Interviewer: The target is a FliH/SctL family protein from Paraclostridium, possibly just one domain of it.

Target sequence: MGLRNGYEDGYKESYEDNIEKAKRESEEIINKASNILLQSNEQFTDFLKDSKKDIISLSISIAEKVLKEKFKDIDSMNNILEATIKEYEIKENFVIRTNAIHIEKINEQLNELKSQQLIKGESFILADDFIEPGNAIIETNKGRLIVGVDCVLEKVKEELL

Starting minibinder: MSPRLREALLEILRMASSSGSPDLAVGAAIVIVFAGATGDPEDVREAQEIIREFLEELRRRRQ

Modelled complex:
Amino acid sequence: MGLRNGYEDGYKESYEDNIEKAKRESEEIINKASNILLQSNEQFTDFLKDSKKDIISLSISIAEKVLKEKFKDIDSMNNILEATIKEYEIKENFVIRTNAIHIEKINEQLNELKSQQLIKGESFILADDFIEPGNAIIETNKGRLIVGVDCVLEKVKEELL
Amino acid sequence: MSPRLREALLEILRMASSSGSPDLAVGAAIVIVFAGATGDPEDVREAQEIIREFLEELRRRRQ
């Protein structure tokens, strides 16, 4: 009589303990799965960020090479120099230093700008073999302006990286 | 688009519009690549406007 009652109470108590254990184990599994998903999403997001930087750097490097090779023509500096002179409204004397390949075309341009009264002061141009093709320096008594492909690419890198 | 980046992209177009190489199409493609690198789709649209306005200015000068 008492043994049978003890057995039934033990069984009922064990059944309720097993249900509660199963609930805790299920909750732990769900929490572990949730943490794995969160960690995986974070790792994937970090990978995408690193890949984006690498792609941007590669694109800049390719464009840099293309621009440097393509801006070596004798007249590569003419339009950018004209725009700079017009924007600056140069009323003072200035010197342009650039690669020897650009000298003839820039001289022609300076003479044309003088005939249009866009240059008021004296202007001079000097060949400088240390300046790569596609680059120039405009020097005035107020300072100097660096113009050309290297300056442009530096500005782009500063804005993008 | 920042004013510094806009000015740099316009400088690329000015150099690309000179005779010889690169032709203007290569310069415009590079401008679009750089504008796209910011990650903001509006910067690509602004770069397209810069290219269009530049081409219109070139057309006016040739007339």

All structures and changes in binding discussed here are computer predictions, not measurements.

What does S18T+P22A do to the starting binder?

Designer: Predicted binding is much weaker, so the start remains the running best. In a binder loop, S18 hydrogen-bonds to the backbone of target D75 and lies against D75 and S76, while P22 has no lasting contact. The variant has no reliable placement; a branched threonine or the loss of a rigid proline could disturb the loop.

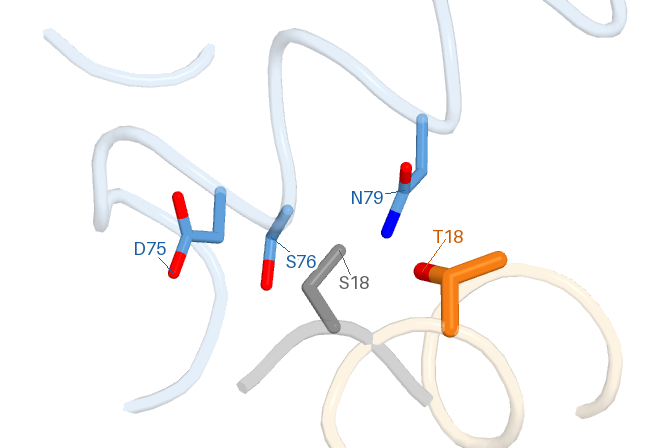
S18T beside target D75, S76 and N79, with the old side chain gray, the new one orange and target residues blue. Each close-up shows one of several predicted models, with close polar atoms joined by dashes; a bond that most other predictions lack is treated as absent in the text.

Interviewer: And S19A+F34L?

Designer: The pair is predicted to destabilize the complex severely, leaving its arrangement uncertain. Alanine cannot keep the hydrogen bond from binder S19 to target D75. F34, on the binder's second helix, covers target I60, A63, L153, V156 and L160, a hydrophobic patch that leucine may fill less well.

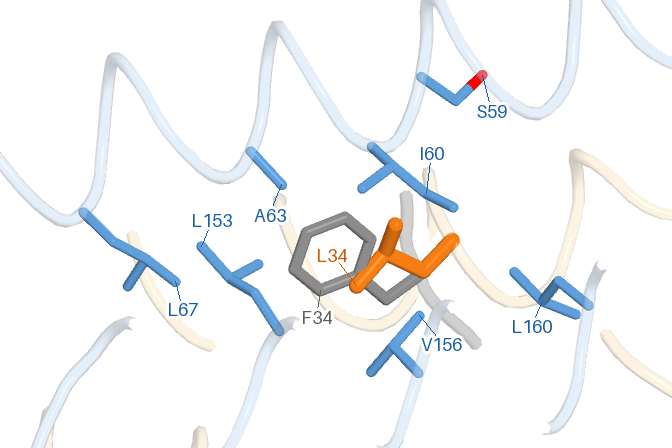
F34L among target I60, A63, L153, V156 and L160.

Interviewer: What about L5Y+R61L?

Designer: Predicted affinity falls sharply. L5, on the binder's first helix, rests against target E159, and R61, on the third, only grazes target E82. Tyrosine may be too bulky, but without a dependable structure that is conjecture.

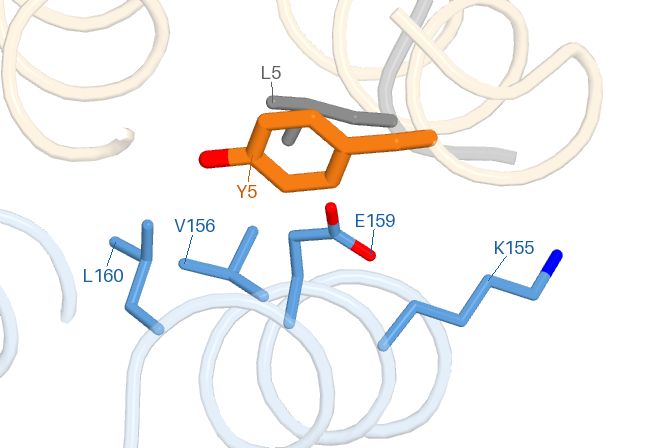
L5Y near target K155, V156, E159 and L160.

Interviewer: How does E11D+L58E fare?

Designer: The modelled interface improves, and this becomes the running best. On the binder's first helix, the shorter D11 still lies against target I80 and V152 but loses the salt bridge to K155. On the third helix, E58 brushes target N79 where leucine had no regular partner, and binder R61 gains a hydrogen bond to N79. That bond may help, though neither mutation can be credited alone.

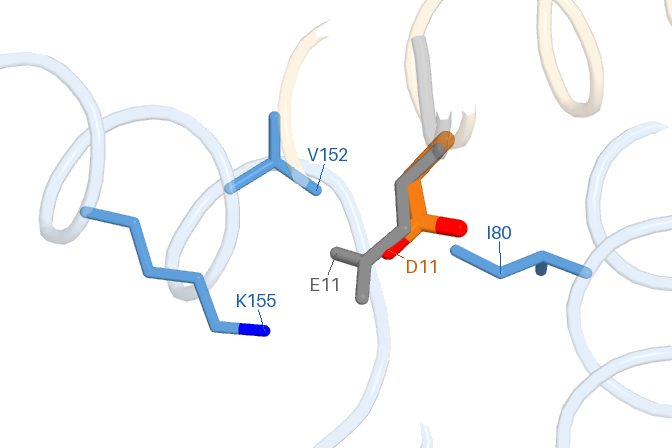
E11D with target I80, V152 and K155.

Interviewer: What happens with L5K+F34N?

Designer: Predicted binding is far weaker, with no convincing docked position. Binder L5 lies against target E159, and F34 on the patch around target I60 and V156. Both become polar, and asparagine in particular seems a poor cover for hydrophobic surface.

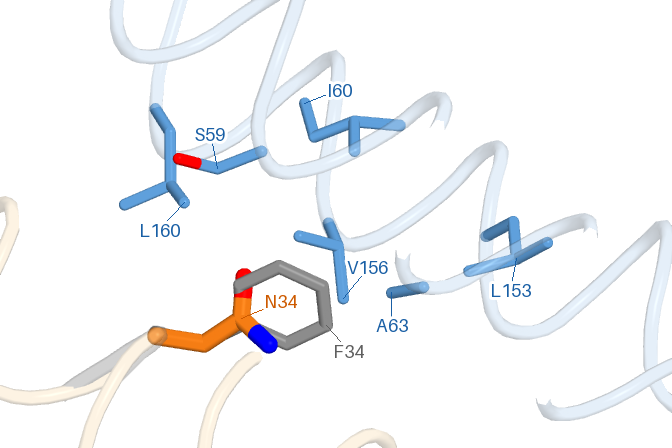
F34N overlaid on the earlier pose, with target I60, A63, V156 and L160.

Interviewer: And D11G+M15Q?

Designer: The modelled interface deteriorates badly, and the binder's placement becomes unclear. Glycine removes the side chain touching target I80 and V152 and may loosen the first helix. Binder M15 nestles among target F71, I80, G148 and V149, where glutamine would probably bury a polar amide.

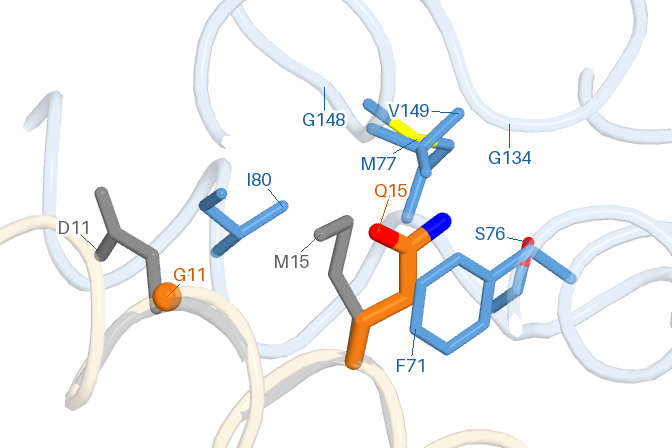
M15Q and D11G overlaid on the earlier pose, near target F71, I80, G148 and V149.

Interviewer: What does I12L+G20H do?

Designer: Predicted affinity falls. Binder L12 touches target L67 and V152 just as isoleucine does. In the loop, H20 merely skims target D75, losing glycine's backbone hydrogen bond. Binder L5 gains target V156, while D11 loses V152. The missing bond and altered packing may both contribute.

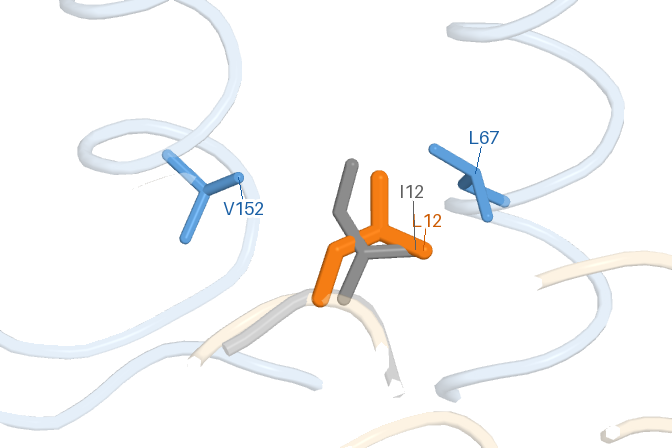
I12L between target L67 and V152.

Interviewer: How about A8R+S19T?

Designer: It is predicted to destabilize the complex greatly, and no trustworthy arrangement emerges. Binder A8 sits against target K155, so arginine would bring bulk and a like charge. Threonine could also crowd the loop, where binder S19 now touches target D73.

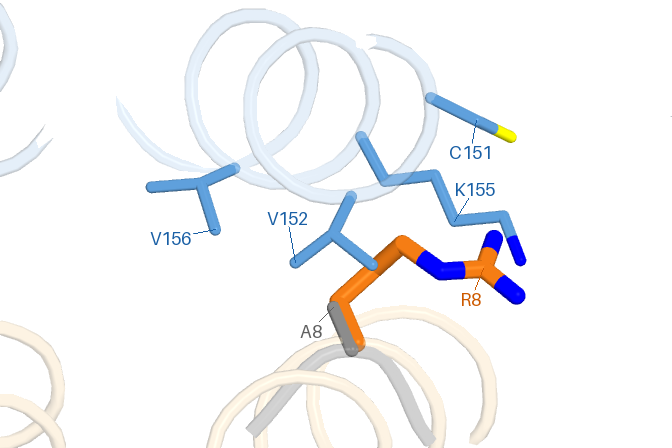
A8R overlaid on the earlier pose, beside target V152, K155 and V156.

Interviewer: And L5R+R14V?

Designer: Predicted binding weakens greatly. Binder R5 only grazes target E159 and L160, while V14, on the same helix, keeps target N79 and I80 but no longer reaches A83. Binder A16, V33 and A37 gain contacts, but R4 loses its packing on target E159, F34 leaves target L160, and R61 loses its bond to target N79. The losses apparently dominate.

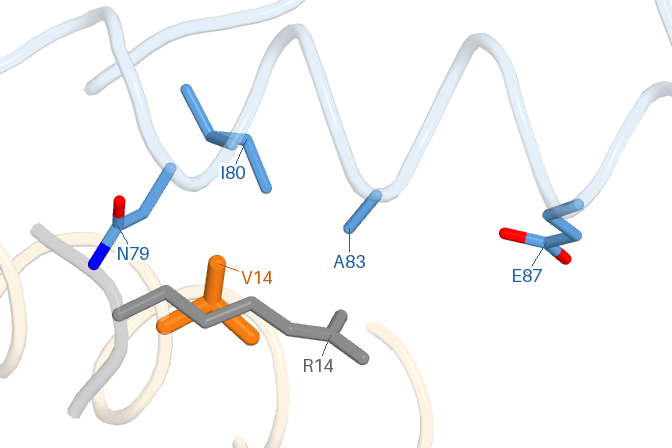
R14V near target N79, I80, A83 and E87.

Interviewer: What comes of S19T+F34Y?

Designer: A steep drop in predicted affinity, with no well-defined complex. Tyrosine at binder position 34 would put a hydroxyl into the hydrophobic patch by target I60 and V156. But S19T, beside target D73, also appears in an earlier poor variant, so either could be responsible.

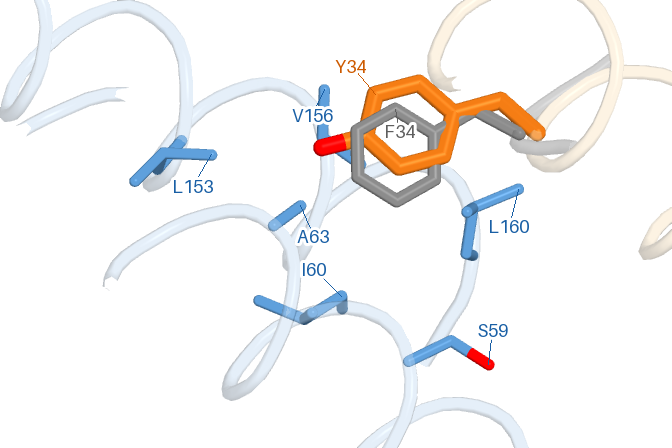
F34Y overlaid on the earlier pose, among target I60, A63, V156 and L160.

Interviewer: What about S18D+S19G?

Designer: Predicted binding is stronger, giving a new running best. Binder S18 touches target S76 and hydrogen-bonds to N79; D18 bonds to S76 instead and lies against S76, M77 and N79. G19 gives up target D73 and brushes K70. Binder F34 gains target S59, though I12 and I30 lose L67. Glycine's flexibility may let the aspartate settle against the target loop.

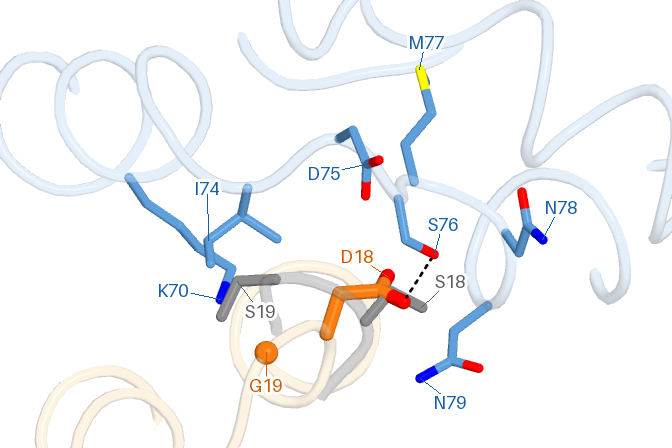
S18D and S19G with target K70, S76, M77 and N79.

Interviewer: And R14E+D23N+F34Y+R61Q?

Designer: The modelled interface deteriorates sharply, with no reliable fit. The binder reverses the charge lying on target N79, I80 and A83, gives up D23's salt bridge to target K70, and again adds a hydroxyl at position 34. R61 has only a glancing contact with target N79. The effects cannot be separated.

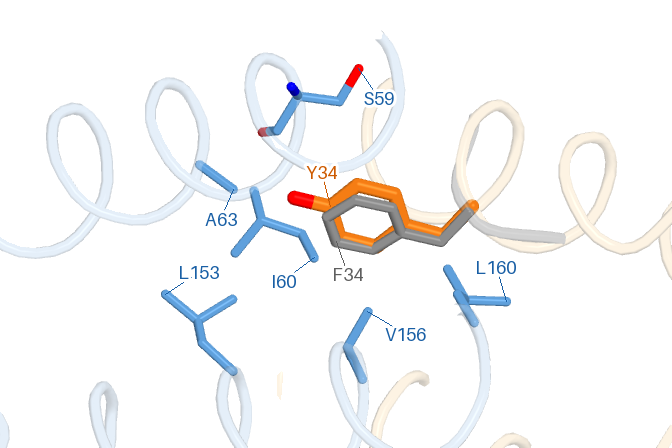
F34Y overlaid on the earlier pose, near target S59, I60, A63 and V156.

Interviewer: How does E7Q+D11E+A16V+R61E fare?

Designer: Predicted affinity falls a long way, and the docking is uncertain. E7Q removes a like charge near target E87, which ought to help, and D11E restores the original residue beside target I80 and V152. Branched valine may strain the helix where binder A16's backbone bonds to target K70, and R61E reverses a charge near target N79. The contacts do not identify a cause.

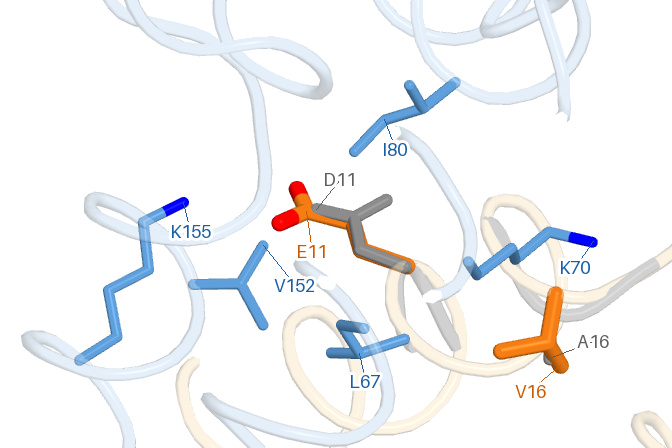
D11E and A16V overlaid on the earlier pose, with target K70, I80, V152 and K155.

Interviewer: What does M15V+E58D do?

Designer: Predicted binding is much weaker. Binder V15 keeps target F71 and I80 but falls short of G148, V149 and V152, which methionine reaches. D58 loses a faint contact with target N79, and binder R4 stops packing against target K155. An underfilled pocket at position 15 seems the likeliest explanation.

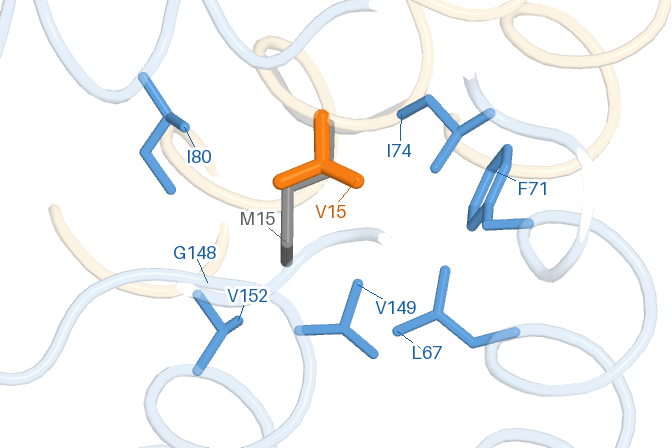
M15V among target F71, I80, G148, V149 and V152.

Interviewer: And D18R+A37K?

Designer: The pair is predicted to destabilize the complex heavily, leaving no credible placement. Arginine replaces the compact binder aspartate bonded to target S76. On the second helix, A37 touches target I56 and L160, and its backbone bonds to K52, so lysine would bring charge near hydrophobic residues and another lysine. Either could be costly.

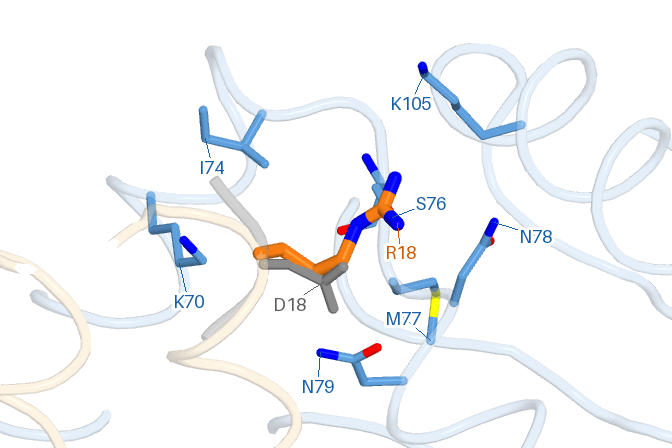
D18R overlaid on the earlier pose, near target K70, S76, M77 and N79.

Interviewer: What about R4A+V26F?

Designer: Predicted affinity is about unchanged, and the running best stays. Binder A4 loses arginine's salt bridges to target E158 and E159 and its packing on K155. On the second helix, F26 lies against target I62, A63 and V66, where valine only brushes V66, although binder I30 and F34 lose A63. New packing may offset the lost charge pairs.

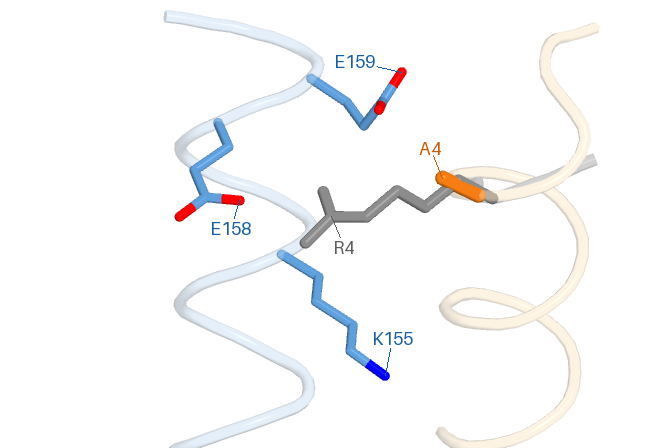
R4A beside target K155, E158 and E159.

Interviewer: And R4T+I12A?

Designer: The modelled interface deteriorates greatly, and the binder finds no clear position. Threonine cannot form the salt bridges to target E158 and E159, and alanine shrinks the side chain against target V152. Since the previous variant tolerates losing R4, I suspect I12A, though F26 is not here to compensate.

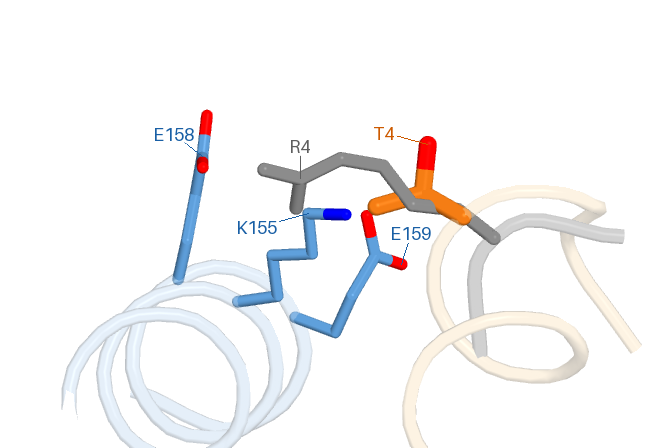
R4T near target K155, E158 and E159.

Interviewer: What happens with A8Y+D11M?

Designer: Predicted binding is far weaker. Binder Y8 spreads from target K155 onto I146, V156 and E159, and M11 trades target I80 for V147 while keeping V152. The binder shifts: R14 gains a salt bridge to target E87, but R4 loses its bridge to target E158 and its packing on K155 and E159. The added bulk probably displaces the helix.

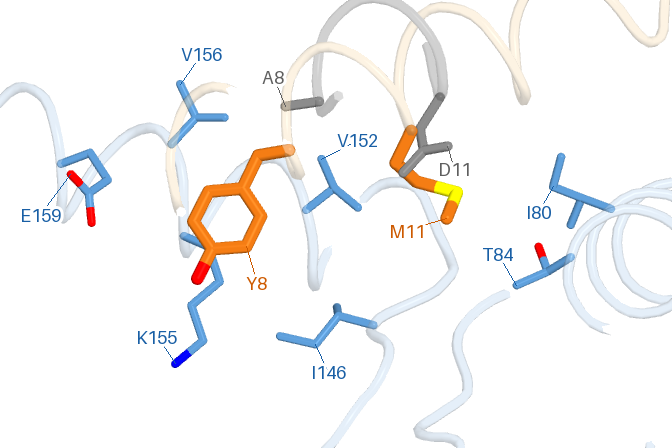
D11M and A8Y with target I80, I146, V152, K155 and E159.

Interviewer: How about L10R+A16M+V26E+A37L?

Designer: Predicted affinity rises, making this the running best. Binder M16 keeps the backbone bond to target K70 and adds packing on V66 and L67. L37 retains target I56 but loses L160 and the bond to K52. Position 10 still has no steady partner, and position 26 still skims target V66. Binder D18 gains a bond to target N79's backbone and I30 gains V66, while D23 loses its salt bridge to target K70. Methionine's hydrophobic reach is a plausible contributor, but it is not tested alone.

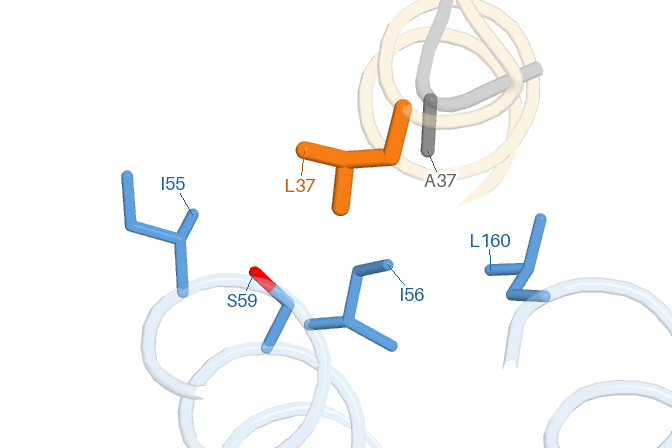
A37L near target I55, I56, S59 and L160.

Interviewer: Which design is best overall?

Designer: That one, which carries L10R+E11D+A16M+S18D+S19G+V26E+A37L+L58E. Its predicted binding is much stronger than the start's, and its interface is modelled with confidence.

Final sequence: MSPRLREALRDILRMMSDGGSPDLAEGAAIVIVFAGLTGDPEDVREAQEIIREFLEEERRRRQ

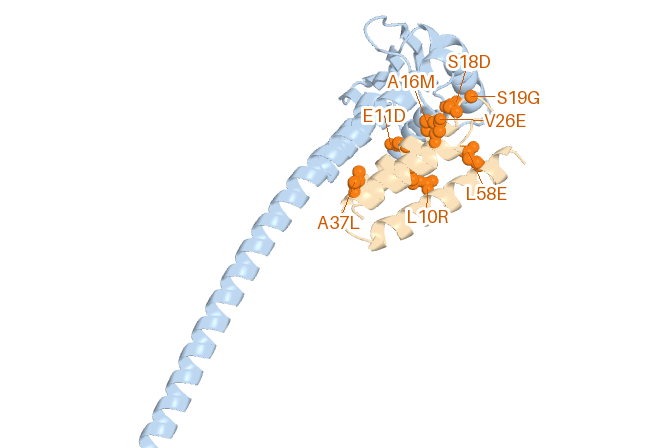
The final complex, with the target pale blue, the binder pale orange and side chains that differ from the start as orange spheres.

Interviewer: What does this target want from a binder?

Designer: The predictions favor a hydrophobic center: a long methionine at binder position 15 reaching target F71, I80 and V149, phenylalanine at 34 over target I60, A63 and V156, and I12, M16 and I30 covering target V152, L67 and V66. Around it, they favor leucine at 5, a small residue at 8, a short aspartate at 11, R14 along target N79 and I80, and D18 followed by G19 at the target's S76 loop. Binder R4 pairs with target E158 and E159, though it may be replaceable.

Because mutations come in groups, each preference is an inference. The predictions argue against shrinking binder positions 12, 15 or 34, putting polar groups at 15 or 34, adding bulk at 8, or placing positive charge at 5, 18 or 37.